# Tuning a nanobody against a SPOR domain-containing protein

The surface this nanobody covers on its target, a SPOR domain-containing protein, is largely helical. Acidic side chains sit beside hydrophobic ones along one stretch, flanked by a more polar patch and the target's C-terminal tail.

Target sequence: MLIRSQNKEVLVAFESLPNIEVSGRVISARRDMGWCCLLGEYSTKAKAMKVLDMIQEAYEEYKITCTFLTGFTGHRAIVESNDIQVNGFKELVKSFKKNMVFQMPEDSEVEA

Starting nanobody: DVQLVESGGGLVQPGGSLRLSCAASESIFFIPRLAWYRQGPGEQRELVAVIGLFGSATYADSVKGRFTISRDNAKNMVYLLMSNLRPEDTAVYYCNRRYFLPWGQGTQVTVSS

Predicted structure:
């Protein structure tokens, strides 16, 4: 799973990080002891903690989705059907691609 | 922006049943988890049920065995089937993505004799 920073300027691979941590109102990705990457800043620590939970939930569903779609025969069923089924497969692929990238939310999108 | 609109609330007697609906303005295939919440008079909003993309569900202890959450990804719908309703289930019910703003207007459920 990839994480895109709040300002959209940074993209990190979740699995390549030793940790993602909340410090005050800030969520950071740490690459080593001397360097971290800002993922997002929120108006309260409570919001930042909720966004950390959002990242965890997104990863859980990402792993489930990977298992469901990568080993399945749904491709054959779609190919054997009419153009509506081909469009349904395109929508499913588009939805799966969105779940591969977690966009750090804006502060205004997070409940207090 | 995905808009979620709640409906199906009403007045029901204790022990009755009611099915709430949540209509999404866009495809819910890209929304991994959807939830129902409720807020009683003078109370804080509480989580009632959560459903994952493939139908895995969790429930608050107060509603386990009485409420069933479901989702129909093809119709962009989320449902809450409420059975054996009690006066303490009286609340405004909301459908949303967890931790996200804004909240919809909700749908009122009133359980009274």
């Amino acid at each position: 799973m990839l994480i895109r920073s709040q300002n959209k300027e940074v993209l990190v691979a979740f699995e390549s990080l030793p940790n993602i941590e909340v410090s005050g109102r800030v969520i950071s990705a740490r690459r080593d002891m001397g360097w971290c990457c800002l993922l997002g800043e929120y108006s309260t620590k409570a919001k930042a903690m909720k966004v950390l939970d959002m990242i965890q939930e997104a990863y859980e569903e990402y792993k489930i989705t990977c298992t469901f779609l990568t080993g399945f025969t749904g491709h054959r069923a779609i190919v054997e059907s009419n153009d509506i089924q081909v469009n349904g497969f395109k929508e499913l692929v588009k939805s799966f691609k969105k779940n591969m990238v977690f966009q750090m939310p804006e502060d205004s999108e997070v409940e207090a | 922006d995905v808009q979620l609109v709640e409906s199906g609330g009403g007045l029901v007697q204790p022990g009755g049943s009611l099915r709430l609906s949540c209509a999404a303005s866009e495809s819910i295939f890209f929304i991994p988890r959807l939830a129902w919440y409720r807020q009683g008079p003078g109370e804080q909003r509480e989580l009632v049920a959560v459903i994952g993309l493939f139908g895995s569900a969790t429930y608050a202890d107060s509603v386990k065995g009485r409420f069933t959450i479901s989702r129909d990804n093809a119709k962009n719908m989320v449902y809450l089937l409420m059975s054996n309703l009690r006066p303490e289930d009286t609340a405004v019910y909301y459908c949303n993505r967890r931790y996200f703003l804004p909240w919809g207007q909700g749908t009122q459920v009133t359980v009274s004799s």

All structures and binding outcomes here are computed, not measured in the lab.

At the start, the binder's CDR1 loop lies against target residues E57, E60 and E61 and the patch around S95. CDR2 reaches the target's I64, T65 and F68, while CDR3 spans from its M54 to tail residues E109 and E111.

## Trial 1: F29->L/R33->N

Does F29->L/R33->N bind more or less avidly than the starting design? Less avidly, by prediction.

In CDR1, F29 makes a backbone hydrogen bond to target S95, and R33 forms salt bridges with target E60 and E61. The variant has no reliable pose. Neutral asparagine cannot replace those bridges, a plausible cause, though this trial alone cannot separate the changes.

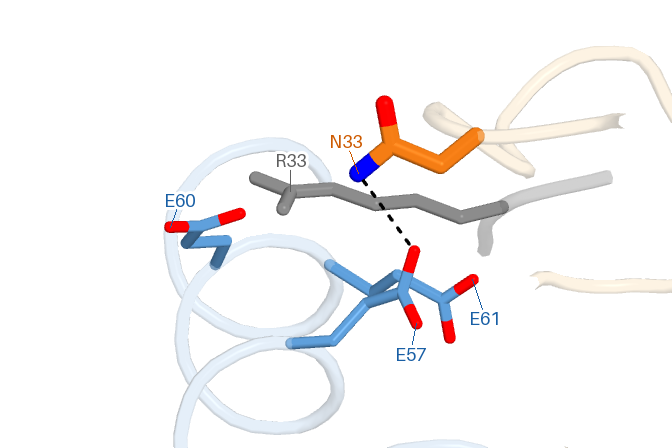
R33->N beside target E57, E60 and E61, with the old side chain gray, the new one orange and target residues blue. Here and below, any dashes link polar atoms that lie close in one sampled model; some don't hold up in repeat predictions, and the text doesn't count them.

## Trial 2: F30->L

Would you keep F30->L or drop it? Drop it; predicted binding suffers.

The binder's F30 rests against target S95 and K98. Leucine stays hydrophobic but lacks the ring's broad face, which may matter here. Where it would sit is uncertain.

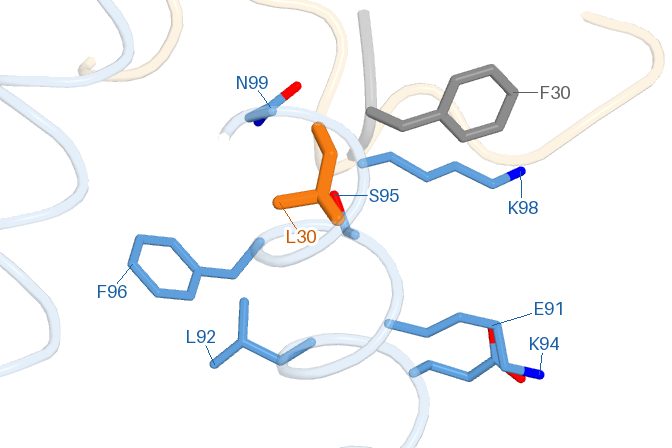
F30->L laid onto the earlier pose, near target residues including S95, K98 and N99.

## Trial 3: R98->Y

True or false: R98->Y boosts affinity? False; predicted affinity goes down.

R98 in CDR3 pairs with the negative charge of target E57. The variant cannot be placed with confidence, but tyrosine is uncharged, so a lost salt bridge is the likely cost.

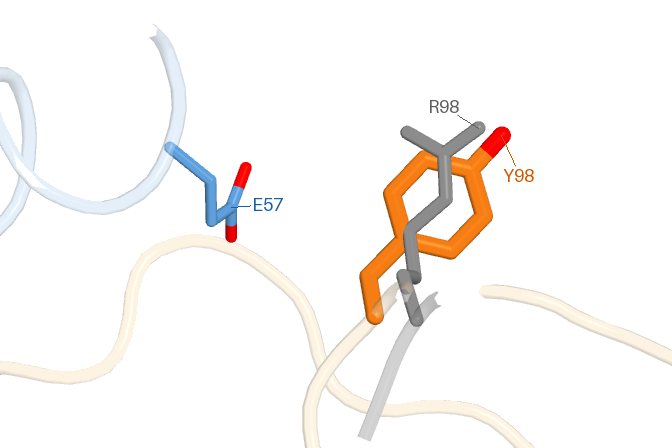
R98->Y beside target E57.

## Trial 4: L101->K

What's the call on L101->K: keep, cut or indifferent? Cut; modelled binding worsens.

L101 in CDR3 lies along target E109, V110 and E111, with a backbone-to-backbone hydrogen bond to E109. Lysine looks suited to those glutamates, yet no dependable pose emerges. Leucine's nonpolar fit may count for more than complementary charge.

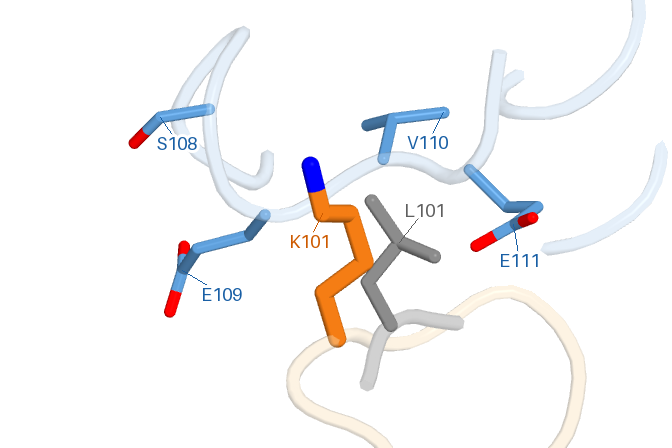
L101->K beside target S108, E109, V110 and E111.

## Trial 5: F29->L

Does F29->L alone bind more or less avidly than the starting design? More avidly, by prediction, and it becomes the best design so far.

Leucine keeps the backbone hydrogen bond to target S95, adds one to N99, and settles against E91 and S95. The smaller side chain seems to fit this helix better. That also points to R33->N as the harmful change in trial 1.

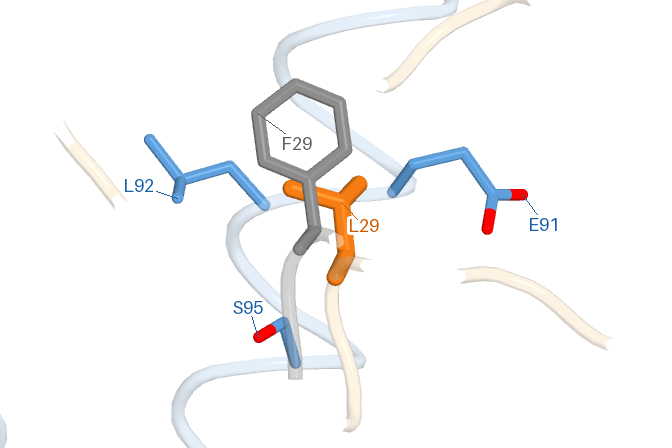
F29->L beside target E91, L92 and S95.

## Trial 6: R33->K/L53->I

Would you keep R33->K/L53->I or drop it? Drop it; predicted binding suffers badly.

Binder R33 bridges target E60 and E61, and the backbone of L53 in CDR2 hydrogen-bonds to E61. The variant's contacts are unresolved. Lysine keeps the charge but may span two glutamates less well than arginine's forked tip, while isoleucine's branching could disturb the backbone.

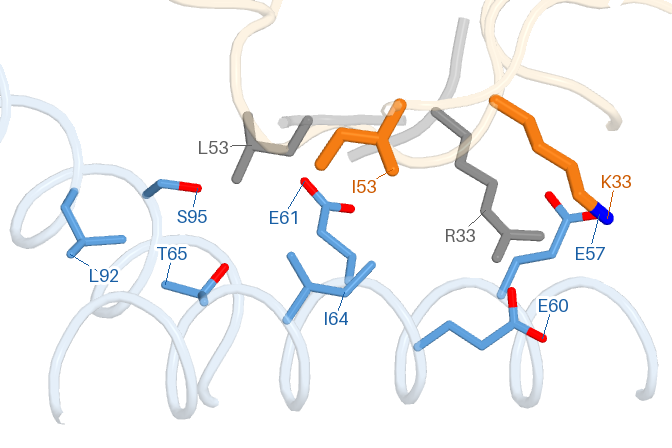
R33->K/L53->I among target residues including E57, E60 and E61.

## Trial 7: P32->K/Y99->H

True or false: P32->K/Y99->H raises affinity? False; computed affinity falls sharply.

P32 in CDR1 touches target E61 and N99. Y99 in CDR3 lies across target K50, D53 and M54, hydrogen-bonding to D53 and, through its backbone, to E111. With no trustworthy new pose, a looser loop and a smaller ring are both possible causes.

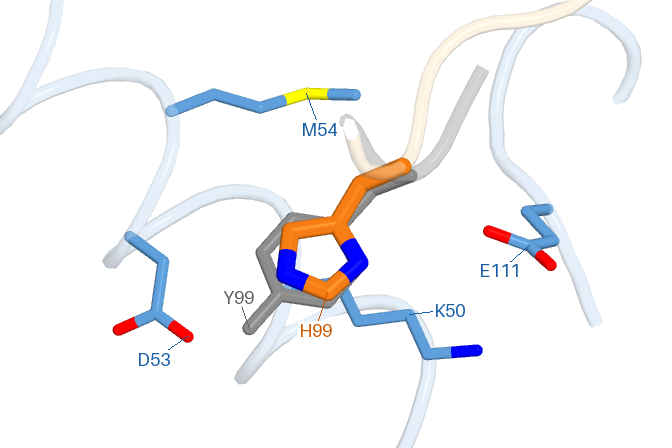
Y99->H beside target K50, D53, M54 and E111.

## Trial 8: F54->V/L101->D

Keep, cut or indifferent on F54->V/L101->D? Cut; modelled binding is far worse.

F54 in CDR2 covers target I64, T65, F68 and L92, while binder L101 holds the tail. The variant finds no convincing placement. Valine may be too short for the hydrophobic patch, and aspartate may repel target E109 and E111.

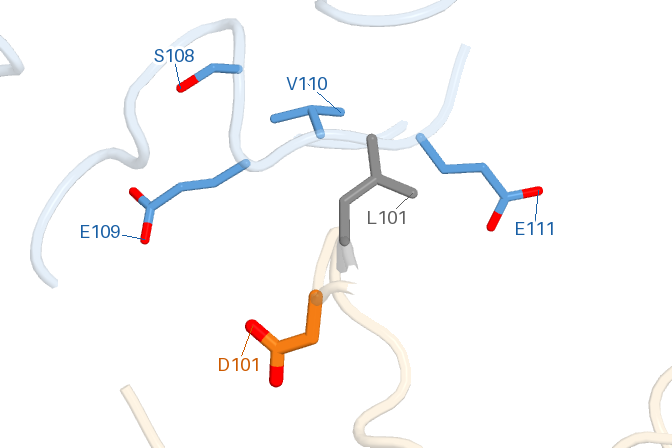
L101->D laid onto the earlier pose, beside target S108 through E111.

## Trial 9: F54->L/Y100 from F100->Y

Does F54->L/F100->Y bind more or less avidly than the best design so far? More avidly in the prediction, so both changes join F29->L.

L54 still meets target I64, F68 and L92, giving up T65. In CDR3, Y100 leans on target M54 as phenylalanine did. Both preserve hydrophobic contact, but the contacts do not explain the gain, and neither change can take sole credit.

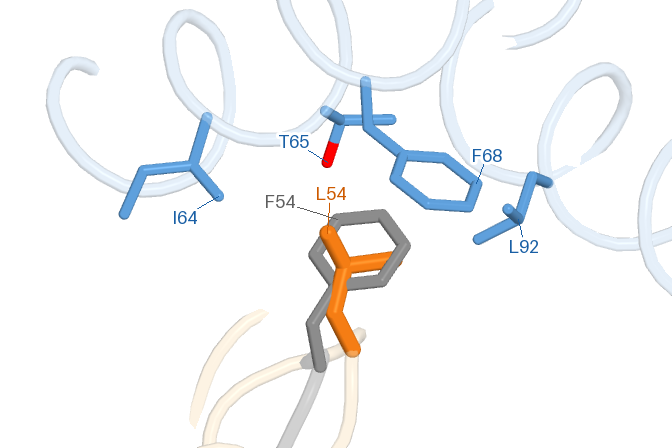
F54->L beside target I64, T65, F68 and L92.

## Trial 10: Y99->W

Would you keep Y99->W or drop it? Drop it; predicted binding suffers heavily.

Tyrosine fits over target K50, D53 and M54 and hydrogen-bonds to D53. Tryptophan is bulkier and lacks the hydroxyl, so it may spoil both fit and bonding, though there is no reliable pose to check.

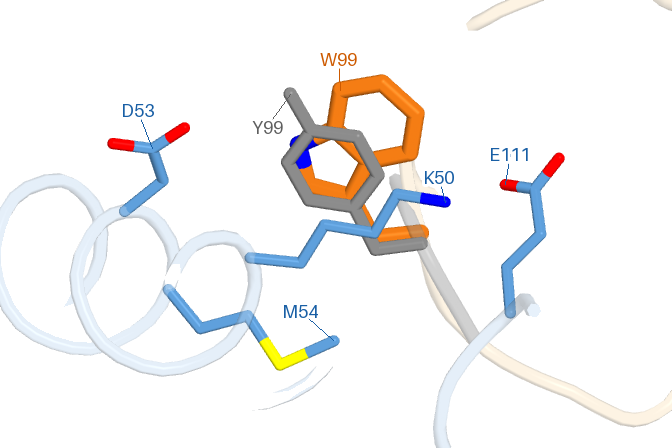
Y99->W beside target K50, D53, M54 and E111.

## Trial 11: Y100->H

True or false: Y100->H boosts affinity? False; expected affinity drops steeply.

Both phenylalanine and tyrosine here rest on target M54, and methionine pairs well with aromatic rings. Histidine's smaller, more polar ring probably serves less well, although its placement is uncertain.

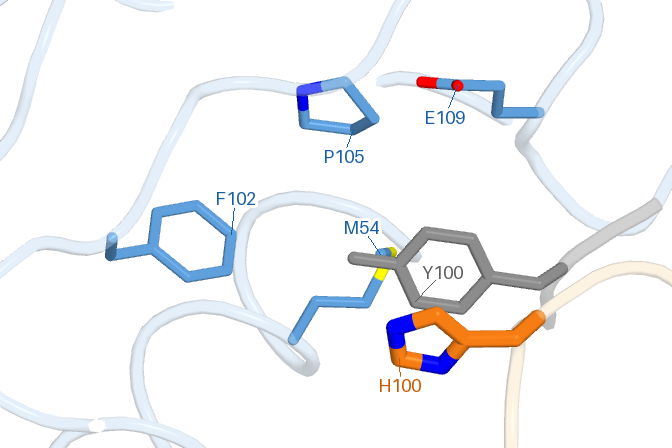
Y100->H beside target M54, F102, P105 and E109.

## Trial 12: I31->P

What's the call on I31->P: keep, cut or indifferent? Keep; predicted binding improves, giving a new best design so far.

I31 in CDR1 only grazes target N99, and proline makes no lasting contact. Its neighbours shift instead. Binder L29 gains target K94 and K98, losing E91 and its backbone bond to S95, while binder F30 trades target K98 for F102. Proline may stiffen the loop in a favorable shape.

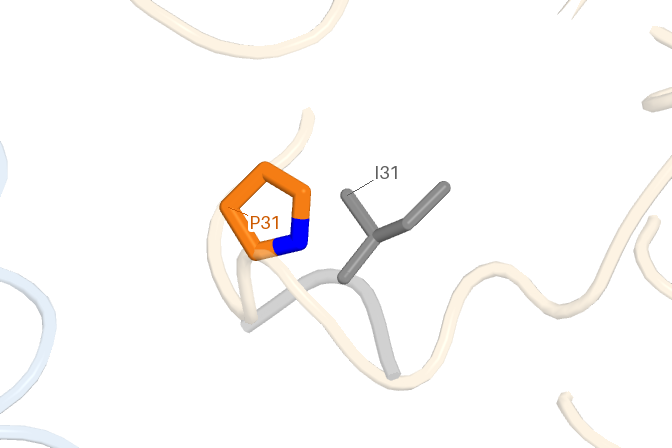
I31->P, with the old binder laid onto the new pose and no target residue close enough to draw.

## Trial 13: L54->F/L101->S

Does L54->F/L101->S bind more or less avidly than the best design so far? Less avidly, as modelled.

Binder L54 now touches only target F68, and phenylalanine adds T65 and L92. Binder F30 also regains target K98. Serine keeps the backbone bond to target E109 and hydrogen-bonds to the backbone of S108 and E109, but loses leucine's snug fit along the tail. That loss may outweigh the additions, though either change could be responsible.

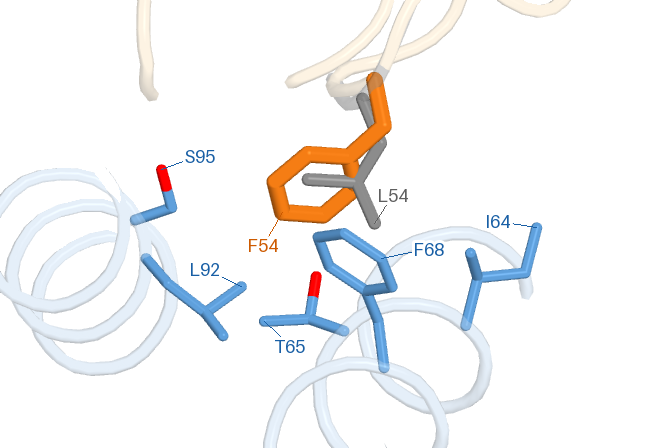
L54->F beside target I64, T65, F68, L92 and S95.

## Trial 14: R33->G/Y99->H

Would you keep R33->G/Y99->H or drop it? Drop it; computed binding is much weaker.

Glycine gives up the salt bridges to target E60 and E61. H99 retains tyrosine's hydrogen bonds, now to target E57 and E111, but loses contact with D53. Elsewhere, binder P31 gains target A58 and E61 and binder L53 gains L92, while L29, F30 and P32 shed contacts. The missing bridges probably matter, but their effect is not isolated.

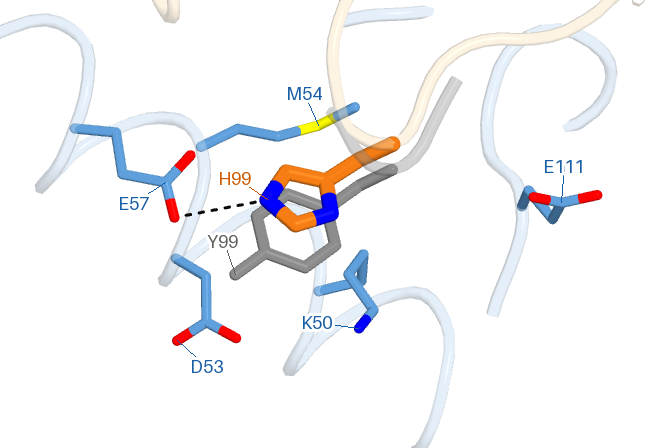
Y99->H beside target K50, D53, M54, E57 and E111.

## Trial 15: L101->W

True or false: L101->W raises affinity? False; predicted affinity plunges.

Leucine fits along target E109, V110 and E111, whereas the tryptophan variant has no credible pose. Its large ring may crowd the tail and disrupt the backbone pairing, suggesting that hydrophobicity alone is not enough.

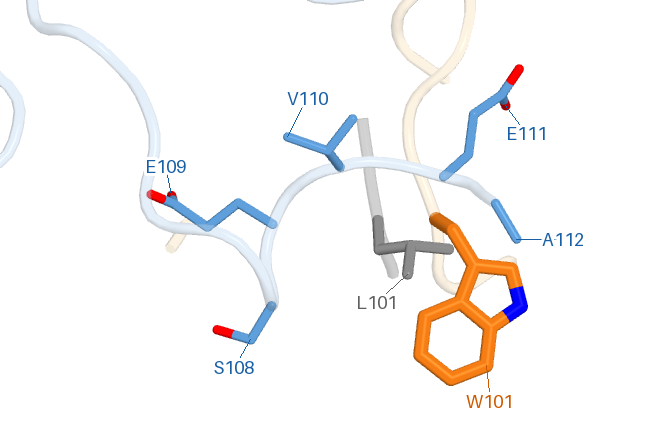
L101->W laid onto the earlier pose, beside target S108 through A112.

## Trial 16: F30->V/Y99->M

Keep, cut or indifferent on F30->V/Y99->M? Cut; modelled binding worsens greatly.

Binder F30 sits against target N99 and F102, while valine merely brushes S95. M99 still covers target K50, D53 and M54 and keeps the backbone bond to E111, but loses the hydrogen bond to E57. Binder R33 gains a salt bridge to E57, while L29 loses target K98 and P32 loses target A58. Removing either ring could account for the decline.

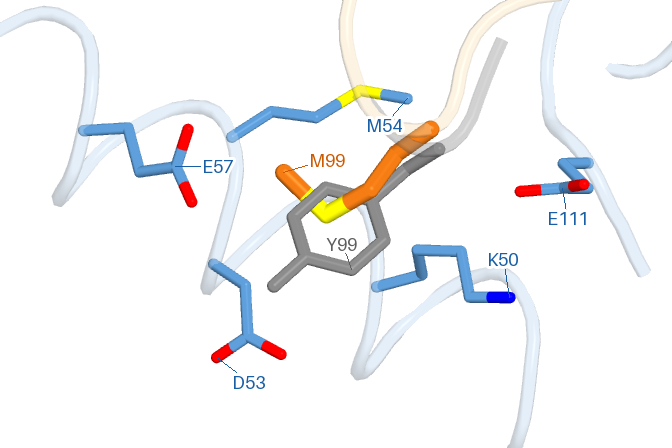
Y99->M beside target K50, D53, M54, E57 and E111.

## The resulting design

The best design overall carries F29->L/I31->P/F54->L/F100->Y. It is predicted to bind far better than the start, with a confidently modelled interface.

Final sequence: DVQLVESGGGLVQPGGSLRLSCAASESILFPPRLAWYRQGPGEQRELVAVIGLLGSATYADSVKGRFTISRDNAKNMVYLLMSNLRPEDTAVYYCNRRYYLPWGQGTQVTVSS

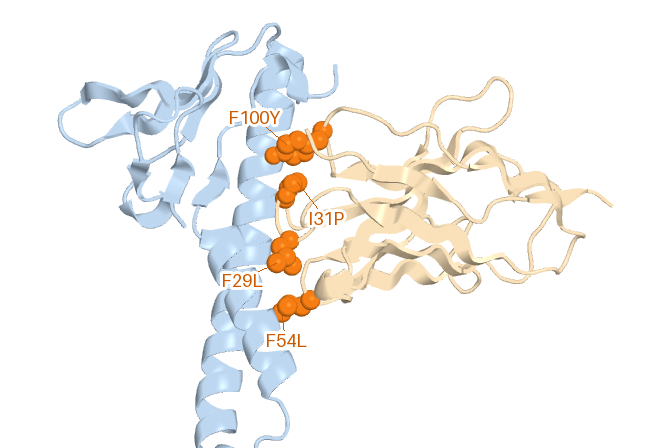
The whole final complex, with the target pale blue, the binder pale orange and side chains that differ from the start as orange spheres.

## What this target wants

The predictions favor binder arginines facing the acidic helix: R33 for target E60 and E61, and R98 for E57. The evidence for R33 comes only from paired changes. Elsewhere in CDR1, they favor leucine at 29, phenylalanine at 30 and a proline at 31 that seems to shape the loop.

In CDR3, they favor tyrosine at 99 for its ring and hydrogen bonding, a six-membered aromatic ring at 100 against target M54, and leucine at 101 along the tail. In CDR2, leucine at 54 suits target F68, though its gain comes together with Y100.

The predictions argue against removing either arginine, shrinking F30, replacing Y99 or putting histidine at 100. At 101, avoid charged or very bulky side chains: even beside the target's glutamates, a medium-sized hydrophobic residue fares best.